Designing a minibinder against a cysteine hydrolase

A lone cysteine sits in a helix of the target, a cysteine hydrolase, beside strands rich in valine and leucine. All structures and outcomes here are computed, and none comes from an assay.

The target sequence is: MLVVYLTDSHLPDDPEFRMWPPHAVTGTTGAEVIQELAPQKGDRVIPKRRYSGFFGTDLDLTLREAGVETLILVGVLTDICVMYTSADASALNYRVIVISDATGSTNARNHDFAIEHMRRVHGVSVVTTDELLEEMS

The starting binder is: QEDFEDDEDDKEEIYDRQEKAIKNIKKIRDKLYEIVERLEEEEDDEENVKVRIRFQNMVFVIVI

Co-folded model of the target and the binder:
């Protein structure tokens, strides 16, 4: 298991829709991964109904069964689903690396806050795409 | 009301940042696919064993 997708997949009556407009409803195109990043055979897709990819999912069990100790974390939004997933991963003693230019938010202020927060408070390592790729060479 | 004003620059900036992030996610993911494919084809190499050990306990997590 090399790649895991954490996808928003809400029930139509999700209580979260009191705060957010309905989005990413299970069984609709809004809950599907965009074609540029379409999962390949062997990739794991774990639907989630809350901000953290760990909350109410089998992600932790899945990672433990695979002997995973380090997460390379990317995606959107930096200050919501990425940061909340990072918080849980850090609390569960995973090593977390966040890729600063492979994450994004609705504005630079929220993004920059979330990156600094994860680094200082979650103990996350922050690197760029090019830095990561250089390490993998 | 000021909020009816078309804020295309802000929307365009959001789109550009998300597109850049997606491009980088794909770049990293595709590199990882390449490394794993090479390891499966060349399995007996000592260098490939070192690479396999480095990556055996990690996962690429895409929050989308």
């Amino acid at each position: 298991m090399l790649v895991v997708y954490l996808t928003d997949s809400h029930l139509p009556d999700d209580p979260e829709f009191r705060m957010w407009p309905p989005h990413a409803v299970t069984g609709t195109t809004g809950a599907e991964v965009i074609q540029e990043l379409a999962p390949q055979k062997g990739d794991r897709v774990i639907p989630k109904r809350r901000y953290s990819g760990f909350f109410g999912t089998d992600l932790d069990l899945t990672l433990r069964e695979a002997g995973v100790e380090t997460l390379i974390l990317v995606g959107v939004l930096t200050d919501i689903c990425v940061m909340y997933t990072s918080a849980d991963a850090s609390a569960l003693n995973y090593r977390v690396i966040v890729i600063s230019d492979a994450t994004g938010s609705t504005n630079a202020r929220n993004h920059d806050f979330a990156i600094e927060h994860m680094r200082r408070v979650h103990g996350v390592s922050v690197v760029t795409t090019d830095e990561l790729l250089e390490e993998m060479s | 009301q000021e909020d009816f004003e078309d804020d295309e620059d802000d929307k365009e900036e959001i789109y550009d940042r998300q597109e850049k992030a997606i491009k980088n996610i794909k770049k990293i993911r595709d590199k990882l696919y390449e490394i794993v494919e090479r390891l499966e084809e060349e399995e007996d190499d000592e260098e490939n064993v070192k690479v396999r050990i480095r990556f055996q306990n990690m996962v690429f997590v895409i929050v989308i």

The binder lays its first helix across the target and threads a strand between two target strands. Each variant derives from the parent, the best design so far. Substituted residues are always the binder's, and their contact partners are the target's.

How would binding shift if the binder took on Gln18 to Glu, Ile25 to Tyr, Ile35 to Gln and Met58 to Ile? It is predicted to weaken sharply, so the parent stays. In the first helix, Ile25 rests against Leu37, Val74 and Ala102, where tyrosine may fit poorly. The variant cannot be placed reliably on the target, so the cause remains uncertain.

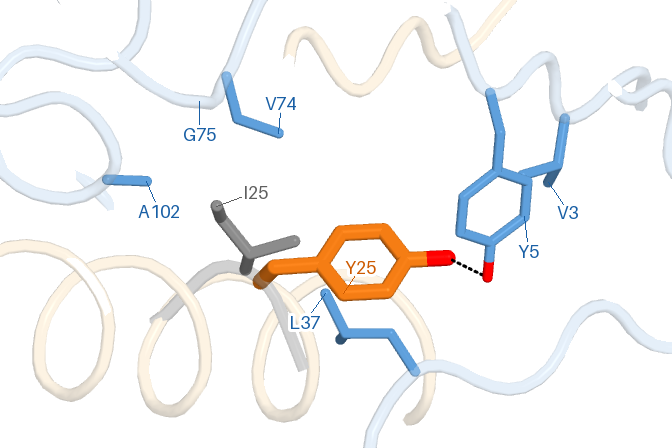
Ile25 to Tyr, with the old side chain gray, the new one orange, and target residues including Leu37, Val74 and Ala102 blue. These views use one predicted model apiece and draw its polar contacts as dashes; the text counts only contacts that most of the models share.

Is combining Ile25 to Thr, Asn57 to Arg and Ile64 to Gln harmful or helpful? Helpful, by prediction, and this variant becomes the parent. Thr25 still touches Leu37 and Val74, while Arg57, just before the strand, keeps the same backbone bonds. Terminal Gln64 trades Ile34 for Val33. A polar side chain may suit the chain's end, but no substitution can be credited alone.

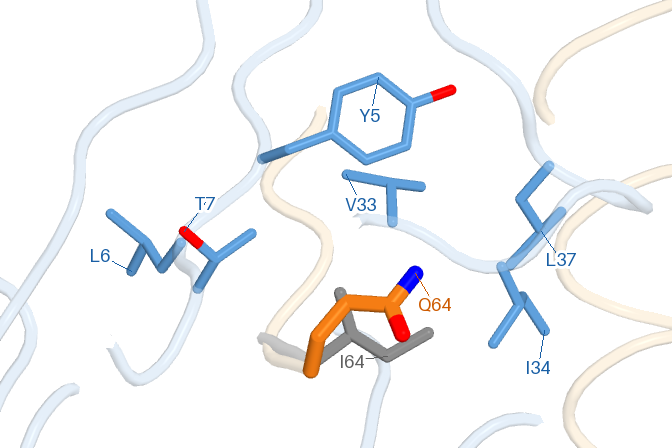
Ile64 to Gln beside target Leu6, Val33 and Ile34.

What effect do Gln1 to Phe, Phe4 to Glu, Arg29 to Leu and Lys31 to Trp have on affinity? Predicted affinity falls steeply. From the first helix, Arg29 hydrogen-bonds to Tyr5 and the backbones of Leu37 and Ala38. Leucine touches Val3 but cannot supply those bonds, a plausible cause. Trp31 adds contact with Met136, while positions 1 and 4 have no lasting partners.

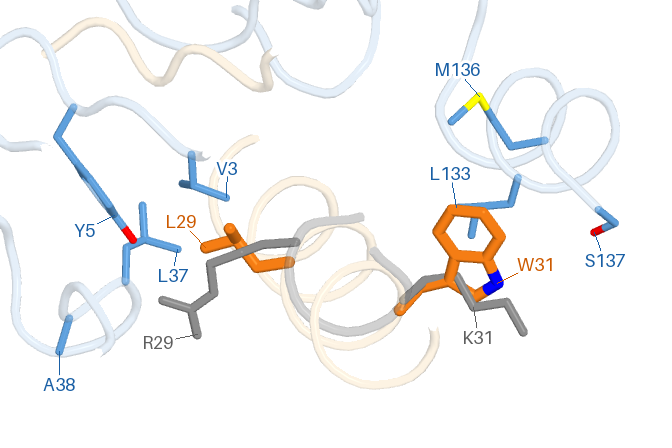
Arg29 to Leu and Lys31 to Trp with target Tyr5, Leu37, Leu133 and Met136.

Is binding preserved with Gln18 to His, Lys27 to Tyr, Val59 to Ala and Val63 to Ile? It is predicted to improve, and all four carry forward into the new parent. In the strand, the longer Ile63 keeps Cys81 and Val82 and adds Leu6, Leu73 and Thr85, suggesting a better-filled pocket, while Ala59 gives up some packing. In the helix, His18 gains Val76, Gly104 and a bond to the Ser105 backbone. Tyr27 exchanges a salt bridge with Asp130 for contact with Thr129.

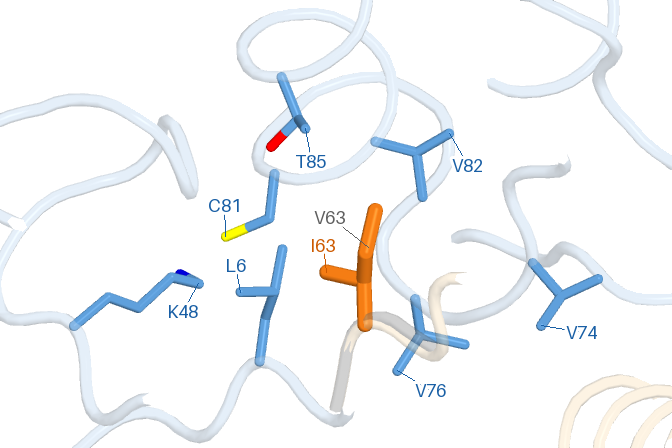
Val63 to Ile among target Leu6, Cys81, Val82 and Thr85.

How would binding respond to Ile14 to Ala, Arg17 to Met and Ile22 to Thr? It is expected to change little, and the parent stays. Along the first helix, Ala14 retains Thr106, Met17 spreads toward Asn107 and His111, and Thr22 only grazes Ile34 and Leu37. Gains may offset losses. The binder's opening loop also sheds contacts without evident cost.

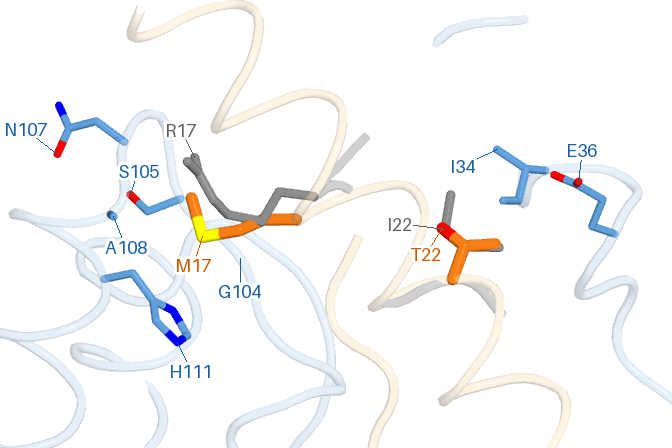
Arg17 to Met and Ile22 to Thr with target Ile34, Gly104 and His111.

Do Ile22 to Leu, Arg54 to His and Ala59 to Asp harm or help? They are predicted to do considerable harm. Asp59 keeps the strand's backbone bonds but sits among Leu2, Val4, Leu63, Val68 and Leu71, where burying a charge is probably costly. Leu22 keeps its predecessor's partners, and position 54 loses only a glancing contact.

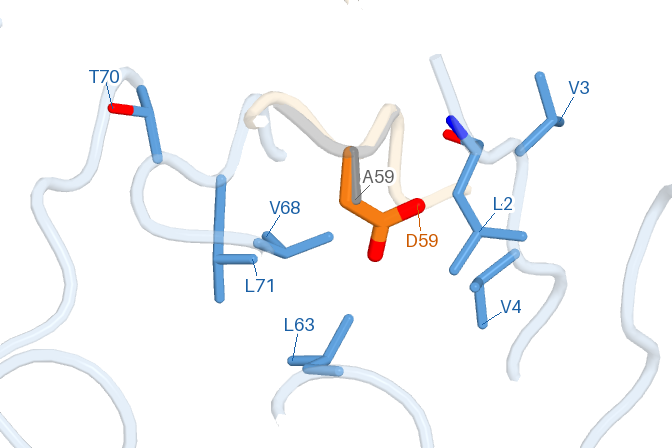
Ala59 to Asp among target Leu2, Val4, Leu63 and Val68.

What happens to affinity with Lys20 to Glu, Gln56 to Glu and Arg57 to Leu? Computed affinity decreases. Glu20, in the first helix, brings negative charge near Asp101, suggesting repulsion. Leu57 keeps its backbone bonds but removes a positive charge beside Glu69, and Glu56 remains peripheral.

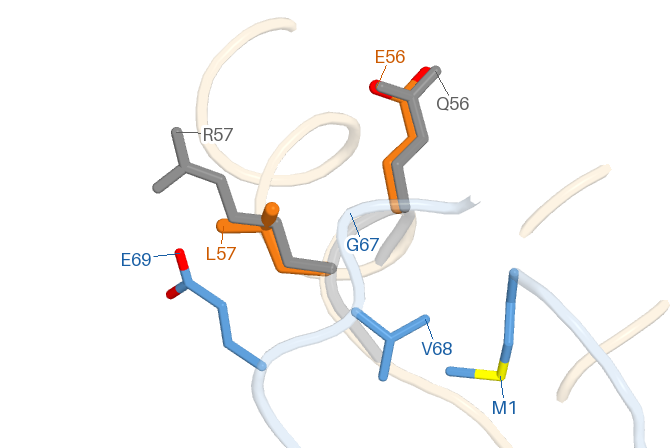
Arg57 to Leu and Gln56 to Glu near target Val68 and Glu69.

Does binding hold with Thr25 to Phe, Phe60 to Met and Ile63 to Thr? No, predicted binding is reduced. Smaller, polar Thr63 loses Leu73 and Thr85, and Met60 loses Val3. Poorer hydrophobic packing along the strand may be responsible, though Phe25, which newly reaches Gly75, could contribute.

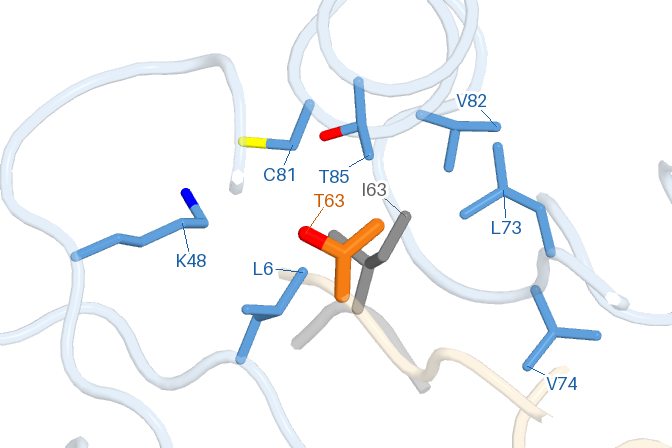
Ile63 to Thr among target Leu73, Cys81 and Thr85.

How would binding shift with Ala21 to Ser, Lys26 to Asn, Lys31 to Tyr and Arg57 to His? It is expected to weaken greatly. Ser21 loses Thr103, Asn26 loses Leu37, and the opening loop sheds contacts. Yet Ser21, Asn26 and His57 gain hydrogen bonds to the target backbone, and Tyr31 retains Leu133. The contacts do not explain so large a drop.

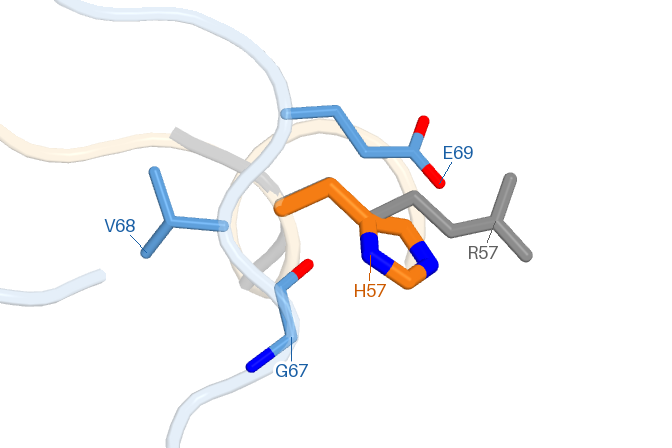
Arg57 to His beside target Gly67, Val68 and Glu69.

Is combining Arg54 to Lys, Arg57 to Lys, Ala59 to Gln and Val61 to Ile harmful or helpful? Harmful, the prediction suggests. Lys57 gains a salt bridge with Glu69 and Ile61 adds Val4, but Gln59 places a polar amide against Val4, Leu63 and Val68. As with aspartate, shedding water there may cost more than packing repays.

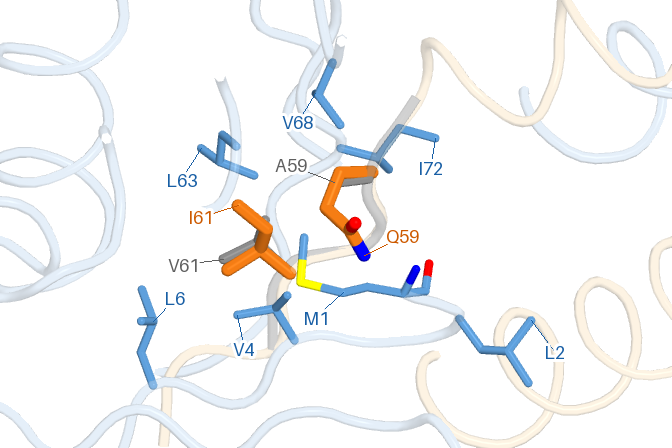
Ala59 to Gln and Val61 to Ile with target Val4, Leu6, Leu63 and Val68.

How do Phe55 to Asp, Gln56 to Val and Phe60 to Met affect affinity? Modelled affinity drops sharply. Phe55, in the second helix, lies against Met1 and Met136, whereas aspartate makes only a backbone bond to Met1. Met60 loses Val3 and Ile72, and Val56 stays marginal. Removing both rings probably leaves hydrophobic surface poorly covered.

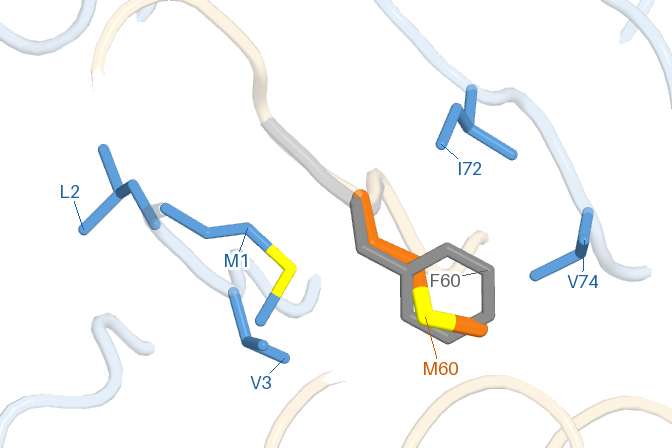
Phe60 to Met beside target Val3, Ile72 and Val74.

Is binding preserved with Arg29 to Val, Ile62 to Met, Ile63 to His and Gln64 to Phe? No, it is predicted to weaken. Val29 loses arginine's hydrogen bonds, and Phe64 trades glutamine's for packing. Met62 swaps Val74 for Leu37. His63 bonds to Asp8 and Lys48 but gives up Leu73, Val82 and Thr85. Any of these losses could matter.

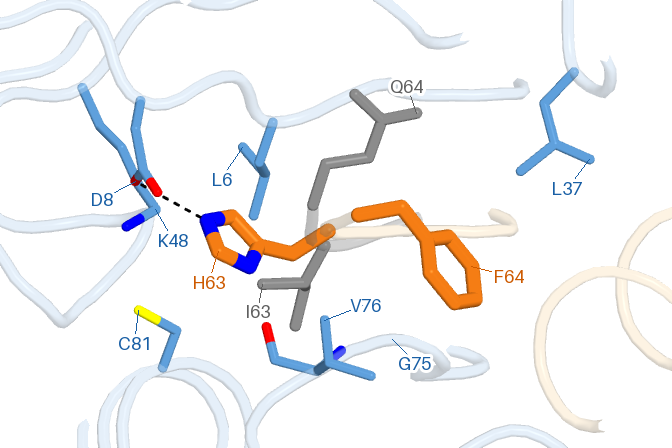
Ile63 to His and Gln64 to Phe with target Asp8, Leu37, Lys48 and Cys81.

How would binding change with Asp9 to Gln, Lys26 to Asn and Ile62 to Met? It is expected to weaken. In the opening loop, Asp9 engages Thr106, Asn107 and Ala108, while Gln9 finds no stable partner. Asn26 and Met62 retain the parent's contacts. Similar loop losses are tolerated in an earlier variant, so the explanation is incomplete.

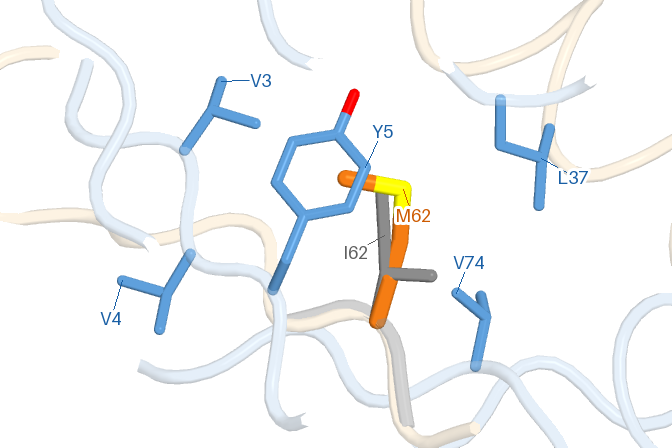
Ile62 to Met beside target Val4, Tyr5 and Val74.

Do Asn24 to His, Ala59 to Tyr and Gln64 to Trp harm or help? They harm predicted binding. All three extend their packing, with Tyr59 reaching Met1, Val4, Leu63 and Ala66, but Trp64 loses glutamine's bonds to the Glu32 and Ile34 backbones. Those losses, or excess bulk in the strand, may outweigh the added contact.

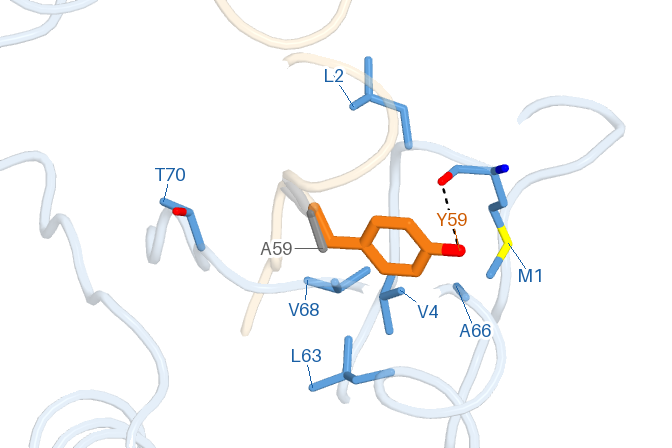
Ala59 to Tyr among target Met1, Val4, Leu63 and Ala66.

What do Asp9 to Leu, Lys31 to Tyr and Leu32 to Tyr do to affinity? Predicted affinity decreases. In the helix, Tyr31 keeps Leu133 and Tyr32 adds Ile72, while Leu9 lets go of the target loop. This again hints that aspartate suits position 9, although the tyrosines may share responsibility.

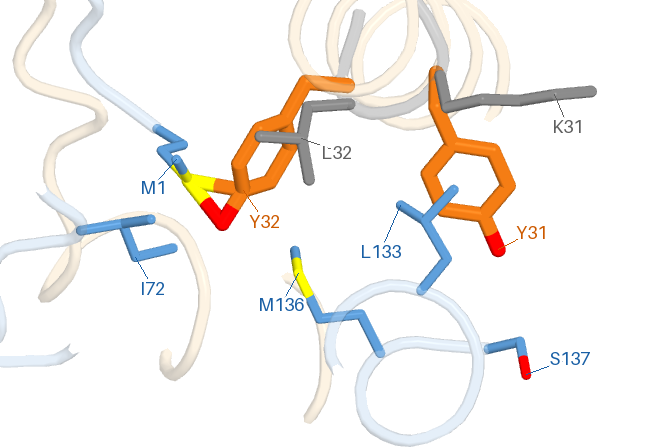
Leu32 to Tyr and Lys31 to Tyr with target Met1, Ile72, Leu133 and Met136.

Does binding hold with Glu19 to Lys, Val36 to Gln, Arg57 to Gln and Gln64 to Ser? Yes, predicted binding is essentially preserved, and the parent stays. Lys19 removes a like-charge pairing with Glu36, and Gln36 bonds to the Met1 backbone. Gln57 and Ser64 keep their backbone pairing but lose other contacts, so the changes may cancel.

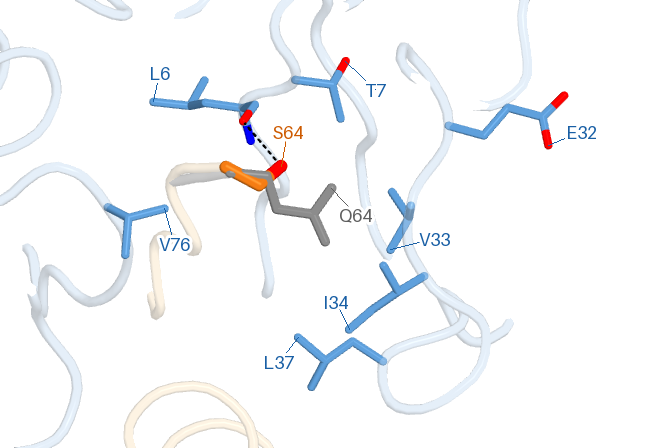
Gln64 to Ser near target Leu6, Glu32 and Ile34.

The best design is the fourth variant, predicted to bind far better than the start. It carries Gln18 to His, Ile25 to Thr, Lys27 to Tyr, Asn57 to Arg, Val59 to Ala, Val63 to Ile and Ile64 to Gln.

Its sequence is: QEDFEDDEDDKEEIYDRHEKAIKNTKYIRDKLYEIVERLEEEEDDEENVKVRIRFQRMAFVIIQ

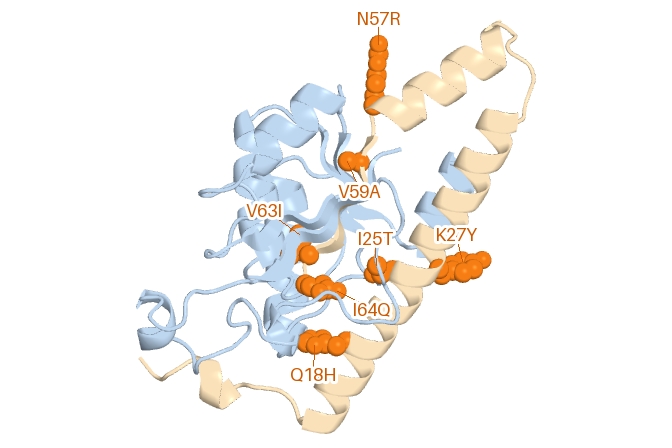
The final complex, with the target pale blue, the binder pale orange and side chains that differ from the start as orange spheres.

Although grouped substitutions leave individual roles uncertain, the predictions favor a binder whose residues 57 to 64 pair with the target backbone. Its strand is hydrophobic, with small alanine at 59, phenylalanine at 60, branched side chains at 61 and 62, and isoleucine at 63 against target Cys81. A polar glutamine or serine suits the terminus. Elsewhere in the binder, they favor Arg29 for hydrogen bonding, Phe55 against the target's methionines, His18, Thr25 and Tyr27 along the helix, and possibly Asp9 in the loop. They disfavor charged, polar or bulky residues at 59, polar ones at 63, aromatics at 64 and negative charge near target Asp101.